# Designing a minibinder against NusG

The binder covers a surface of the transcription termination/antitermination protein NusG made up of an aromatic loop, neighboring strands and one face of a helix. It has 65 residues and meets this surface with two helices and their connecting loop. All structures and binding outcomes here are computed rather than measured.

Target sequence: MYKSYKKRWYVLQAFSGFEGRIAQSIREHVKLKKMEKLFGEVMVPSEEVIEIKAGQRKKSEYKFFPGYVLIQMIMNESSWHLVRSIPRVLGFIGGTPDRPLPITDQEVNTIINKLKQVGDKPRPKTLFEPGETVRVNDGPFSDFNGIVEEVDYEKNRLKVSVSIFGRSTPVELDFSQVKKN

Starting binder: PPSPEERRRAAAEVLRRYRRETADFARRMRRYGGGSPEEVERRIARFVSINLLFALAIARLILRQ

Folding the sequences together gives this model.
Amino acid sequence: MYKSYKKRWYVLQAFSGFEGRIAQSIREHVKLKKMEKLFGEVMVPSEEVIEIKAGQRKKSEYKFFPGYVLIQMIMNESSWHLVRSIPRVLGFIGGTPDRPLPITDQEVNTIINKLKQVGDKPRPKTLFEPGETVRVNDGPFSDFNGIVEEVDYEKNRLKVSVSIFGRSTPVELDFSQVKKN
Amino acid sequence: PPSPEERRRAAAEVLRRYRRETADFARRMRRYGGGSPEEVERRIARFVSINLLFALAIARLILRQ
């Protein structure tokens, strides 16, 4: 088992559709077992959107990544067992069953910051920023999405991280080879 | 414990799910989403961006990168 002395973020795999119930059950069991010192936030990120169907407005909820729950915790045997005892939790993602790996603080902070953004911020057409998603529209990676890692405005070049079957591959592209999603 | 090949297959499945989920969201938002076309496309880009970050983090955990 991987042991941590500070709270880190872990990913739980869960039965799809039970993410909210699992998150609430974790919070309740933490209180019941008086283990609040070992746990932080439990997140099931989602977004409500307004859809218009047959002339009627309706609210729809879209989970950003169904089947997963994010949990902030100090990893030890007791906290691990509490989480594993929750019905419909399949386990931790990453590492081995006895040594789950956390998400890095940088990855989590980037995700959390994106979740807090108001989604309607204007963006200049010709400007790209690190962390931005783009769609490749030319070359061998056409139709794949990637994340901008670096931007060279002097040469109009991008370094984009594109995932290709088990490997994240940085690819250098021209501004003309990508489109903003 | 999963073999390296099993981990690669699991990571690839995460990425296939990401592409399927974001494509479905984009189609639904373009057909049914409220607001201006510009607001719809920004909403799609936001959803795609956040889901890509999740998918990459999870794939890395599976592969131990």
């Amino acid at each position: 088992m991987y042991k941590s002395y500070k709270k880190r973020w872990y990913v739980l795999q869960a039965f799809s559709g039970f993410e909210g119930r699992i998150a609430q059950s974790i919070r309740e069991h933490v209180k019941l077992k008086k283990m609040e010192k070992l746990f932080g936030e439990v997140m099931v990120p989602s977004e409500e959107v307004i859809e218009i169907k047959a002339g009627q407005r309706k609210k729809s909820e879209y989970k950003f990544f169904p089947g997963y729950v994010l949990i902030q915790m100090i990893m030890n045997e007791s906290s691990w067992h509490l989480v594993r005892s929750i019905p419909r939790v399949l386990g931790f993602i990453g590492g081995t069953p006895d040594r789950p790996l956390p998400i890095t603080d940088q990855e989590v902070n980037t995700i959390i910051n994106k979740l807090k953004q108001v989604g309607d911020k204007p963006r200049p057409k010709t400007l790209f920023e690190p962390g931005e998603t783009v769609r490749v529209n030319d070359g061998p990676f056409s139709d794949f999405n990637g994340i901008v890692e670096e931007v060279d405005y002097e040469k109009n070049r991008l370094k984009v991280s594109v995932s290709i079957f088990g490997r994240s591959t940085p690819v250098e592209l021209d501004f003309s080879q990508v489109k903003k999603n | 414990p999963p073999s390296p090949e099993e981990r690669r297959r699991a990571a690839a499945e995460v990425l296939r799910r990401y592409r399927r989920e974001t494509a479905d969201f984009a189609r639904r938002m373009r057909r049914y989403g409220g607001g201006s076309p510009e607001e719809v496309e920004r909403r799609i880009a936001r959803f795609v961006s956040i889901n890509l970050l999740f998918a990459l983090a999870i794939a890395r955990l599976i592969l131990r990168q």

Each design is built on, and compared with, the best one so far, called the reference. Mutations are always in the binder, and NusG residues are marked "target".

## The aromatic loop and strand edge

Does V14I, in helix 1, raise predicted binding?

Prediction: It doesn't; binding is flat. Isoleucine adds a carbon but rests against target F65 just as valine does. The starting design remains the reference.

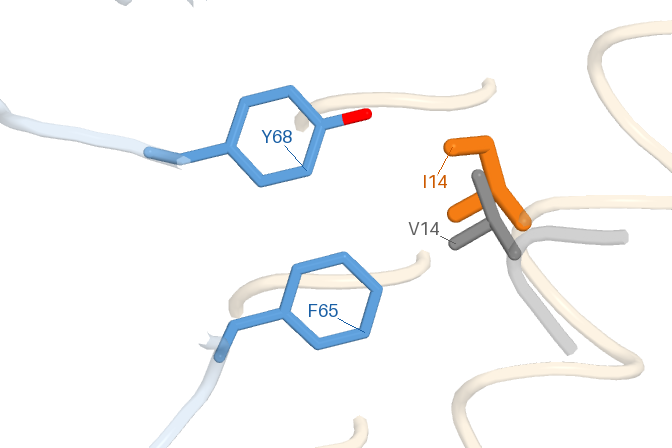
V14I beside target F65 and Y68, with the old side chain gray, the new one orange and target residues blue. The close-ups each come from a single predicted structure, whose polar contacts are dashed; the text goes by what most predictions agree on, which may be fewer bonds.

What is the predicted binding outcome of F25Y, G34A and F54I together?

Prediction: An improvement. In helix 1, Y25 keeps its contact with target Y62, and its new hydroxyl allows a hydrogen bond to target E47. Loop residue A34 retains the backbone hydrogen bond to target I50 and adds packing against target I50 and I52. In helix 2, the smaller I54 holds target P45, F65 and I111 but gives up target F64 and L70. No single mutation can be credited, and all three enter the reference.

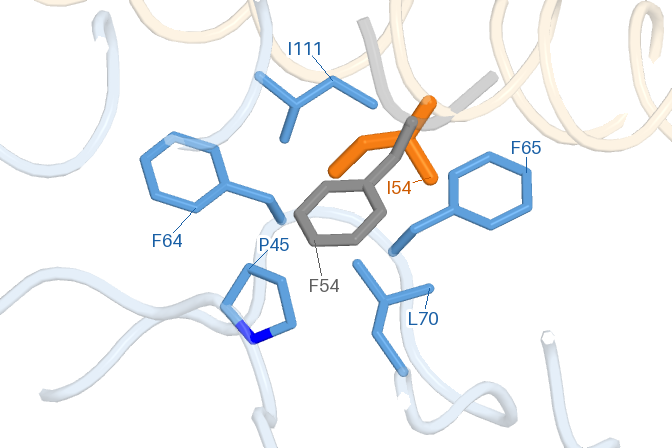
F54I with target P45, F64, F65, L70 and I111.

Does combining V14I, R19A and E21Q in helix 1 sacrifice predicted binding strength?

Prediction: No, strength improves. This time I14 reaches target Y68 as well as F65. Position 21 loses its charge and moves from target P66 to F65, while position 19 has no lasting contact before or after. This design cannot separate their contributions, and all three are carried forward.

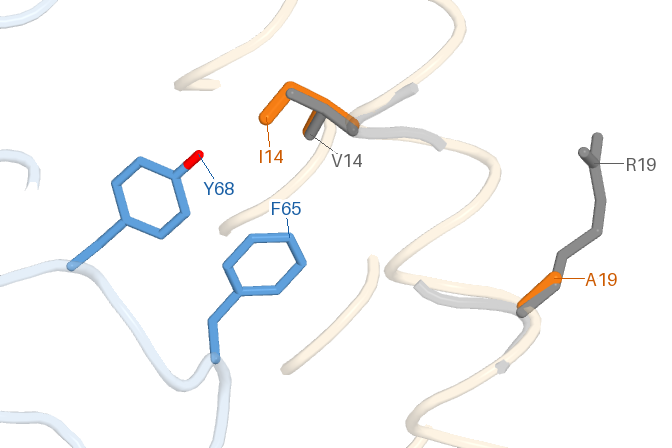
V14I and R19A, shown with target F65 and Y68.

## The face of the target helix

How does the design with Y25L, G33W and I50W stack up against the reference on predicted binding?

Prediction: Far behind it. Leucine at 25 cannot make tyrosine's hydrogen bond to target E47. W33, in the loop, reaches target V49, R123 and P124, while W50, in helix 2, trades target F64 and K114 for M43 and I111. The binder shifts, and its M29 loses contact with target V49, E51 and Y62. The tryptophans may be too bulky for the original fit.

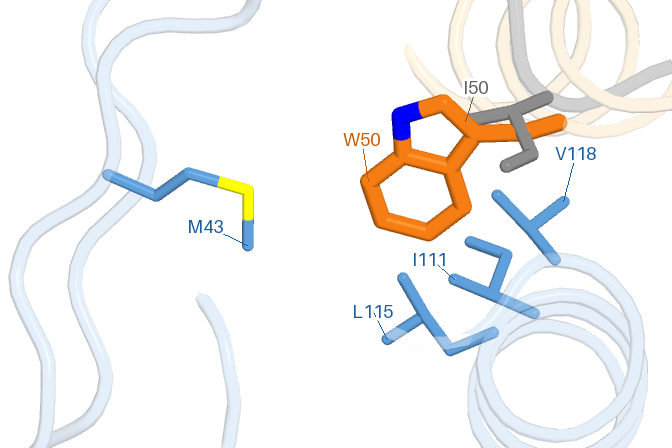
I50W with target M43, I111, L115 and V118, the old binder overlaid on the new pose.

Is the predicted effect of A57K, in helix 2, on affinity enhancing, neutral or detrimental?

Prediction: Strongly detrimental. Alanine only grazes target I103, E107 and I111, whereas lysine forms a salt bridge with target E107. That pairing looks attractive, but a long, charged side chain probably fits poorly in this tight, partly hydrophobic space.

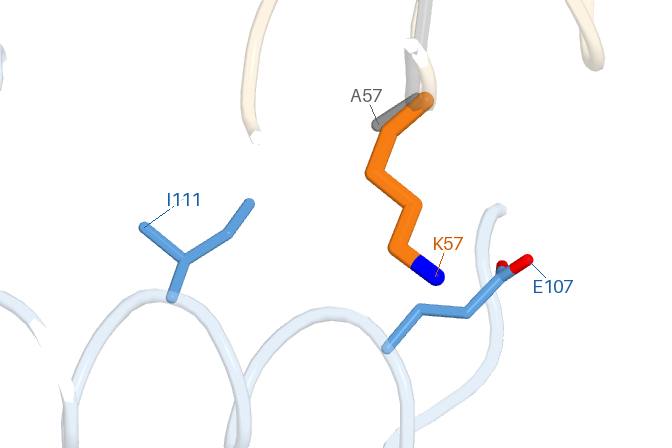
A57K with target E107 and I111, the old binder overlaid on the new pose.

How does the design with R43K, A57F and I58R compare with the reference in predicted affinity?

Prediction: It falls far short. The complex cannot be modelled reliably, so the new contacts are unknown. In the reference, these helix 2 positions include R43 against target V49 and I58 against target V11, F65 and Y68. Crowding at 57 and burying a charge at 58 are plausible causes, though neither is isolated.

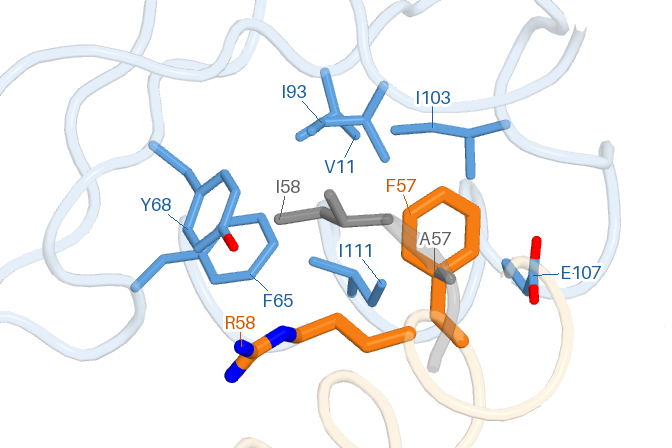
A57F and I58R with target V11, F65, Y68, I93, I103, E107 and I111.

## The margins of the hydrophobic patch

Does the reversion I14V raise predicted binding?

Prediction: It doesn't; it lowers it. Valine keeps target F65 but loses Y68, and a new hydrogen bond from binder R17 to target Y68 does not compensate. Isoleucine therefore helps in this background, although it made no difference in the starting one. Its value seems to depend on reaching target Y68.

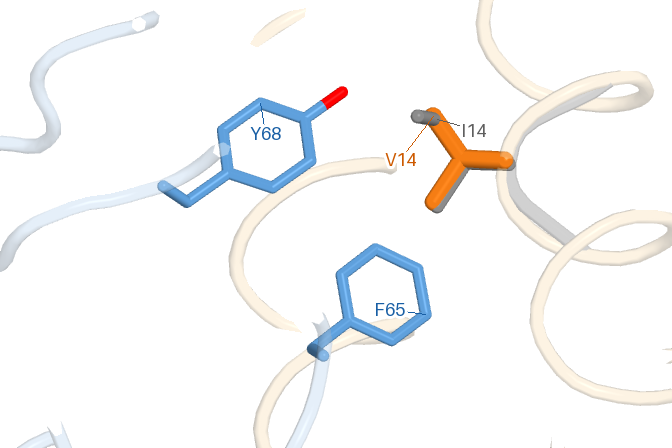
I14V with target F65 and Y68, the old binder overlaid on the new pose.

What is the predicted binding outcome of S49E, in helix 2?

Prediction: No meaningful shift. Serine scarcely meets target K114, while glutamate lies against it and forms a salt bridge. Water may compete for these charges, leaving little net gain. The reference keeps S49.

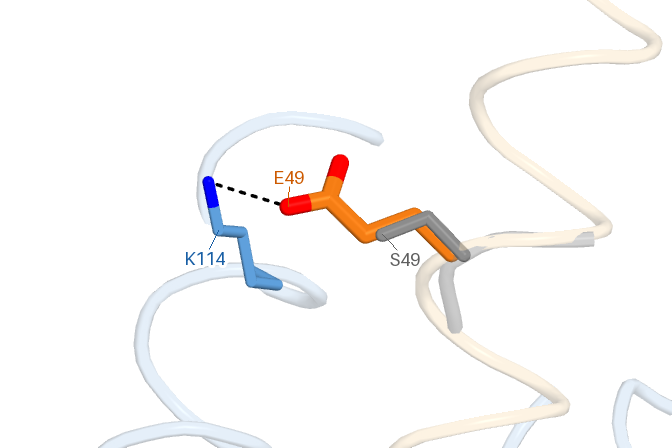
S49E beside target K114.

Does R64D, at the end of helix 2, sacrifice predicted binding strength?

Prediction: No, strength is preserved. Aspartate gives up arginine's packing on target L101 and its hydrogen bond to the target P102 backbone. Binder R60 takes over that bond, which may offset the loss. With no gain, R64 stays.

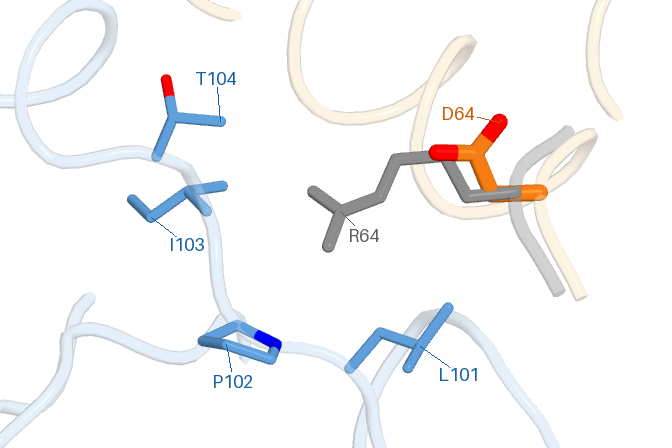
R64D with target L101, P102, I103 and T104.

## Around target F64 and the strand edge

How does the design with Q21F, E39K and F47K stack up against the reference on predicted binding?

Prediction: Well behind it, a large loss. F21 moves from target F65 to F64 and P66. In helix 2, position 39 remains out of contact, and K47 exchanges aromatic packing on target F64 for a salt bridge with target E47. The binder repositions, breaking its Y25 hydrogen bond and M29 contacts with target E51 and Y62. Losing the ring at 47 may contribute, but the mutations are not separated.

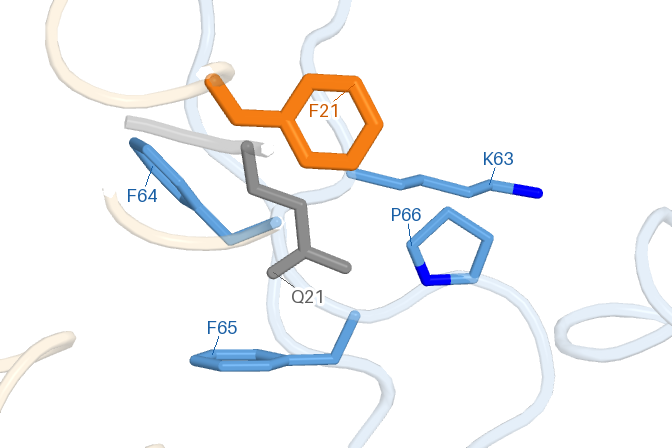
Q21F with target K63, F64, F65 and P66.

Is I50Y alone predicted to be enhancing, neutral or detrimental to affinity?

Prediction: Strongly detrimental. Tyrosine keeps target F64 and K114 but swaps L115 for V118. Binder R46 also loses its hydrogen bonds to the backbone of target K114, L115 and Q117. Along with the I50W design, this suggests that a large ring fits poorly here.

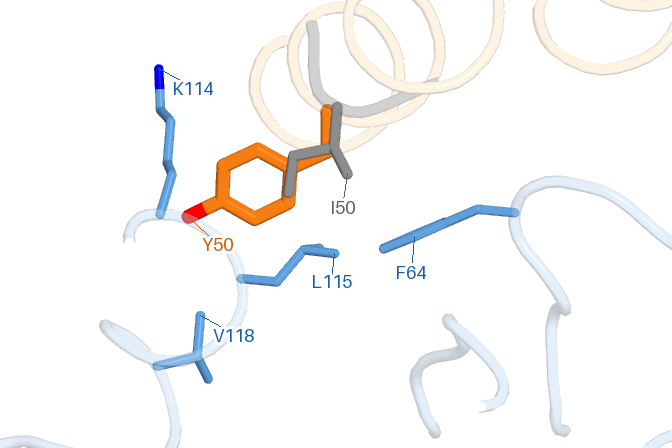
I50Y with target F64, K114, L115 and V118.

How does the design with Q21E, A34G and S49E compare with the reference in predicted affinity?

Prediction: It falls short. E21 leaves target F65, G34 keeps its backbone bond but loses packing on target I50 and I52, and E49 again pairs with target K114. Binder I14 also slips off target Y68. Since S49E alone is neutral, one or both reversions are the likelier cause.

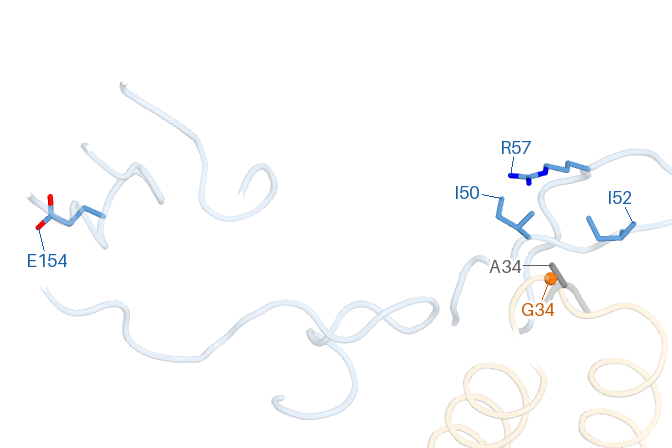
A34G with target I50, I52, R57 and E154.

## Along the binder's two helices

Does V40I, in helix 2, raise predicted binding?

Prediction: It doesn't; binding is flat. Neither side chain makes lasting contact with the target, so the extra carbon seems to have nothing to engage. V40 stays.

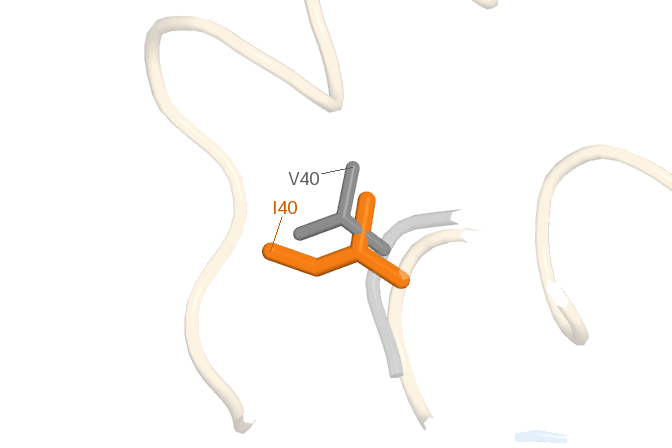
V40I, with no target residue near enough to draw.

What is the predicted binding outcome of Y18S, in helix 1?

Prediction: An improvement. Both tyrosine and the much smaller serine only brush target F65. Binder R17 gains a hydrogen bond to target Y68, but that bond also appears with I14V, so the contacts do not fully explain the gain. S18 joins the reference.

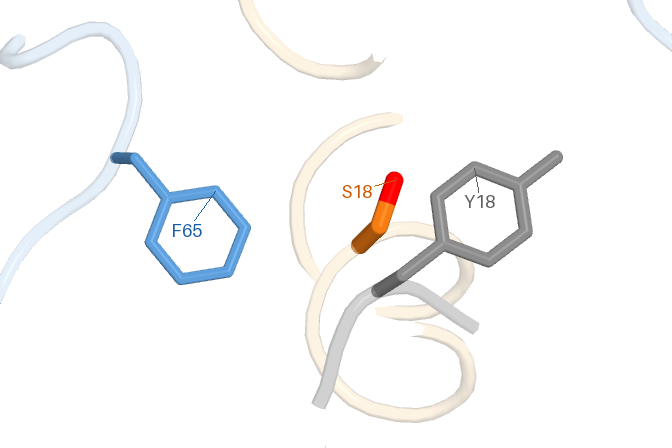
Y18S beside target F65.

Does F47Y sacrifice predicted binding strength?

Prediction: No, strength is preserved. The ring stays on target F64, and tyrosine adds packing and a backbone hydrogen bond with target K63. Binder I14 loses target F65, perhaps cancelling the benefit. F47 is retained.

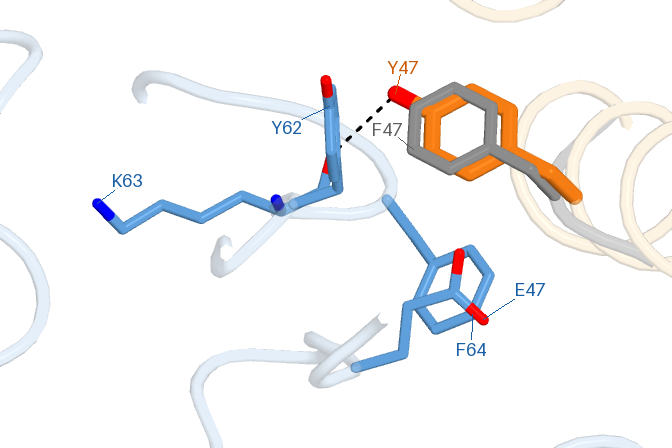
F47Y with target E47, Y62, K63 and F64.

How does the design with Y32T, L61I and R64K stack up against the reference on predicted binding?

Prediction: Roughly level. At the end of helix 1, T32 keeps the backbone bond to target I52, loses target K53 and hydrogen-bonds to target E51. In helix 2, I61 keeps leucine's hydrophobic partners and adds target G94, while K64 loosens contact with target L101. None is carried forward.

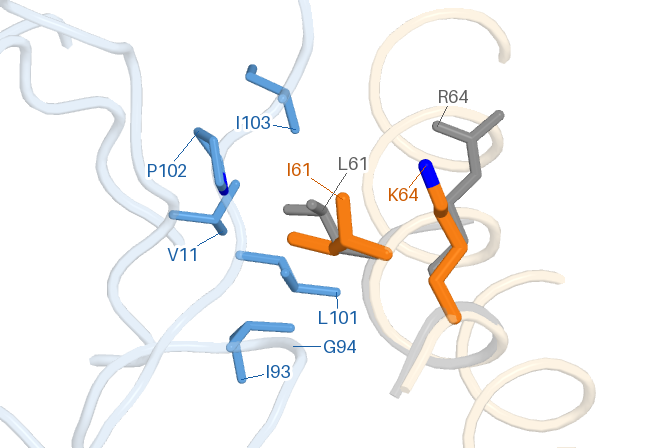
L61I and R64K with target V11, I93, G94, L101, P102 and I103, the old binder overlaid on the new pose.

## What the NusG surface favors

The best design overall is the one that introduces Y18S. It carries V14I, Y18S, R19A, E21Q, F25Y, G34A and F54I, and is predicted to bind far better than the start, with a confidently modelled interface.

Final binder: PPSPEERRRAAAEILRRSARQTADYARRMRRYGAGSPEEVERRIARFVSINLLIALAIARLILRQ

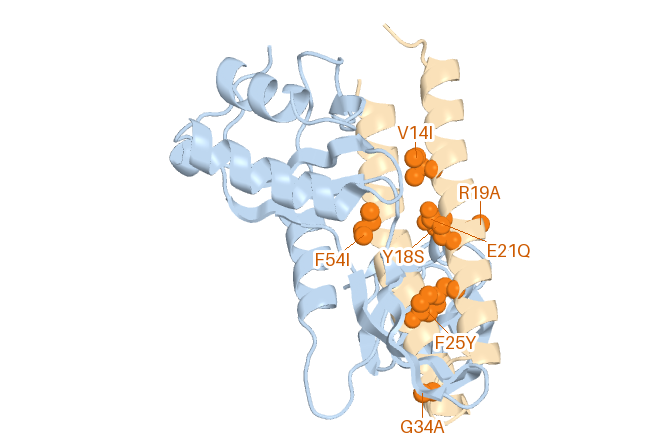
The final complex, with the target pale blue, the binder pale orange and side chains that differ from the start as orange spheres.

The predictions favor medium-sized hydrophobic side chains at binder positions 14, 50, 54, 58 and 61, covering target F64, F65, Y68 and their nonpolar neighbors. They also favor an aromatic ring at 47 and small residues at 18 and 57.

Along the target's strands, the best model uses Y25 to hydrogen-bond to target E47, M29 for packing, and the backbones of 32 and 34 to pair with target I52 and I50. Support for Y25, A34, I54 and Q21 comes only from combined mutations. Binder positions 40, 49 and 64 tolerate the substitutions tried.

The predictions argue against large rings at 50, bulk at 57 and, less certainly, positive charge at 47 or 58. No design that gains a salt bridge through a mutated side chain is predicted to bind better, so a close hydrophobic fit appears to matter more on this surface.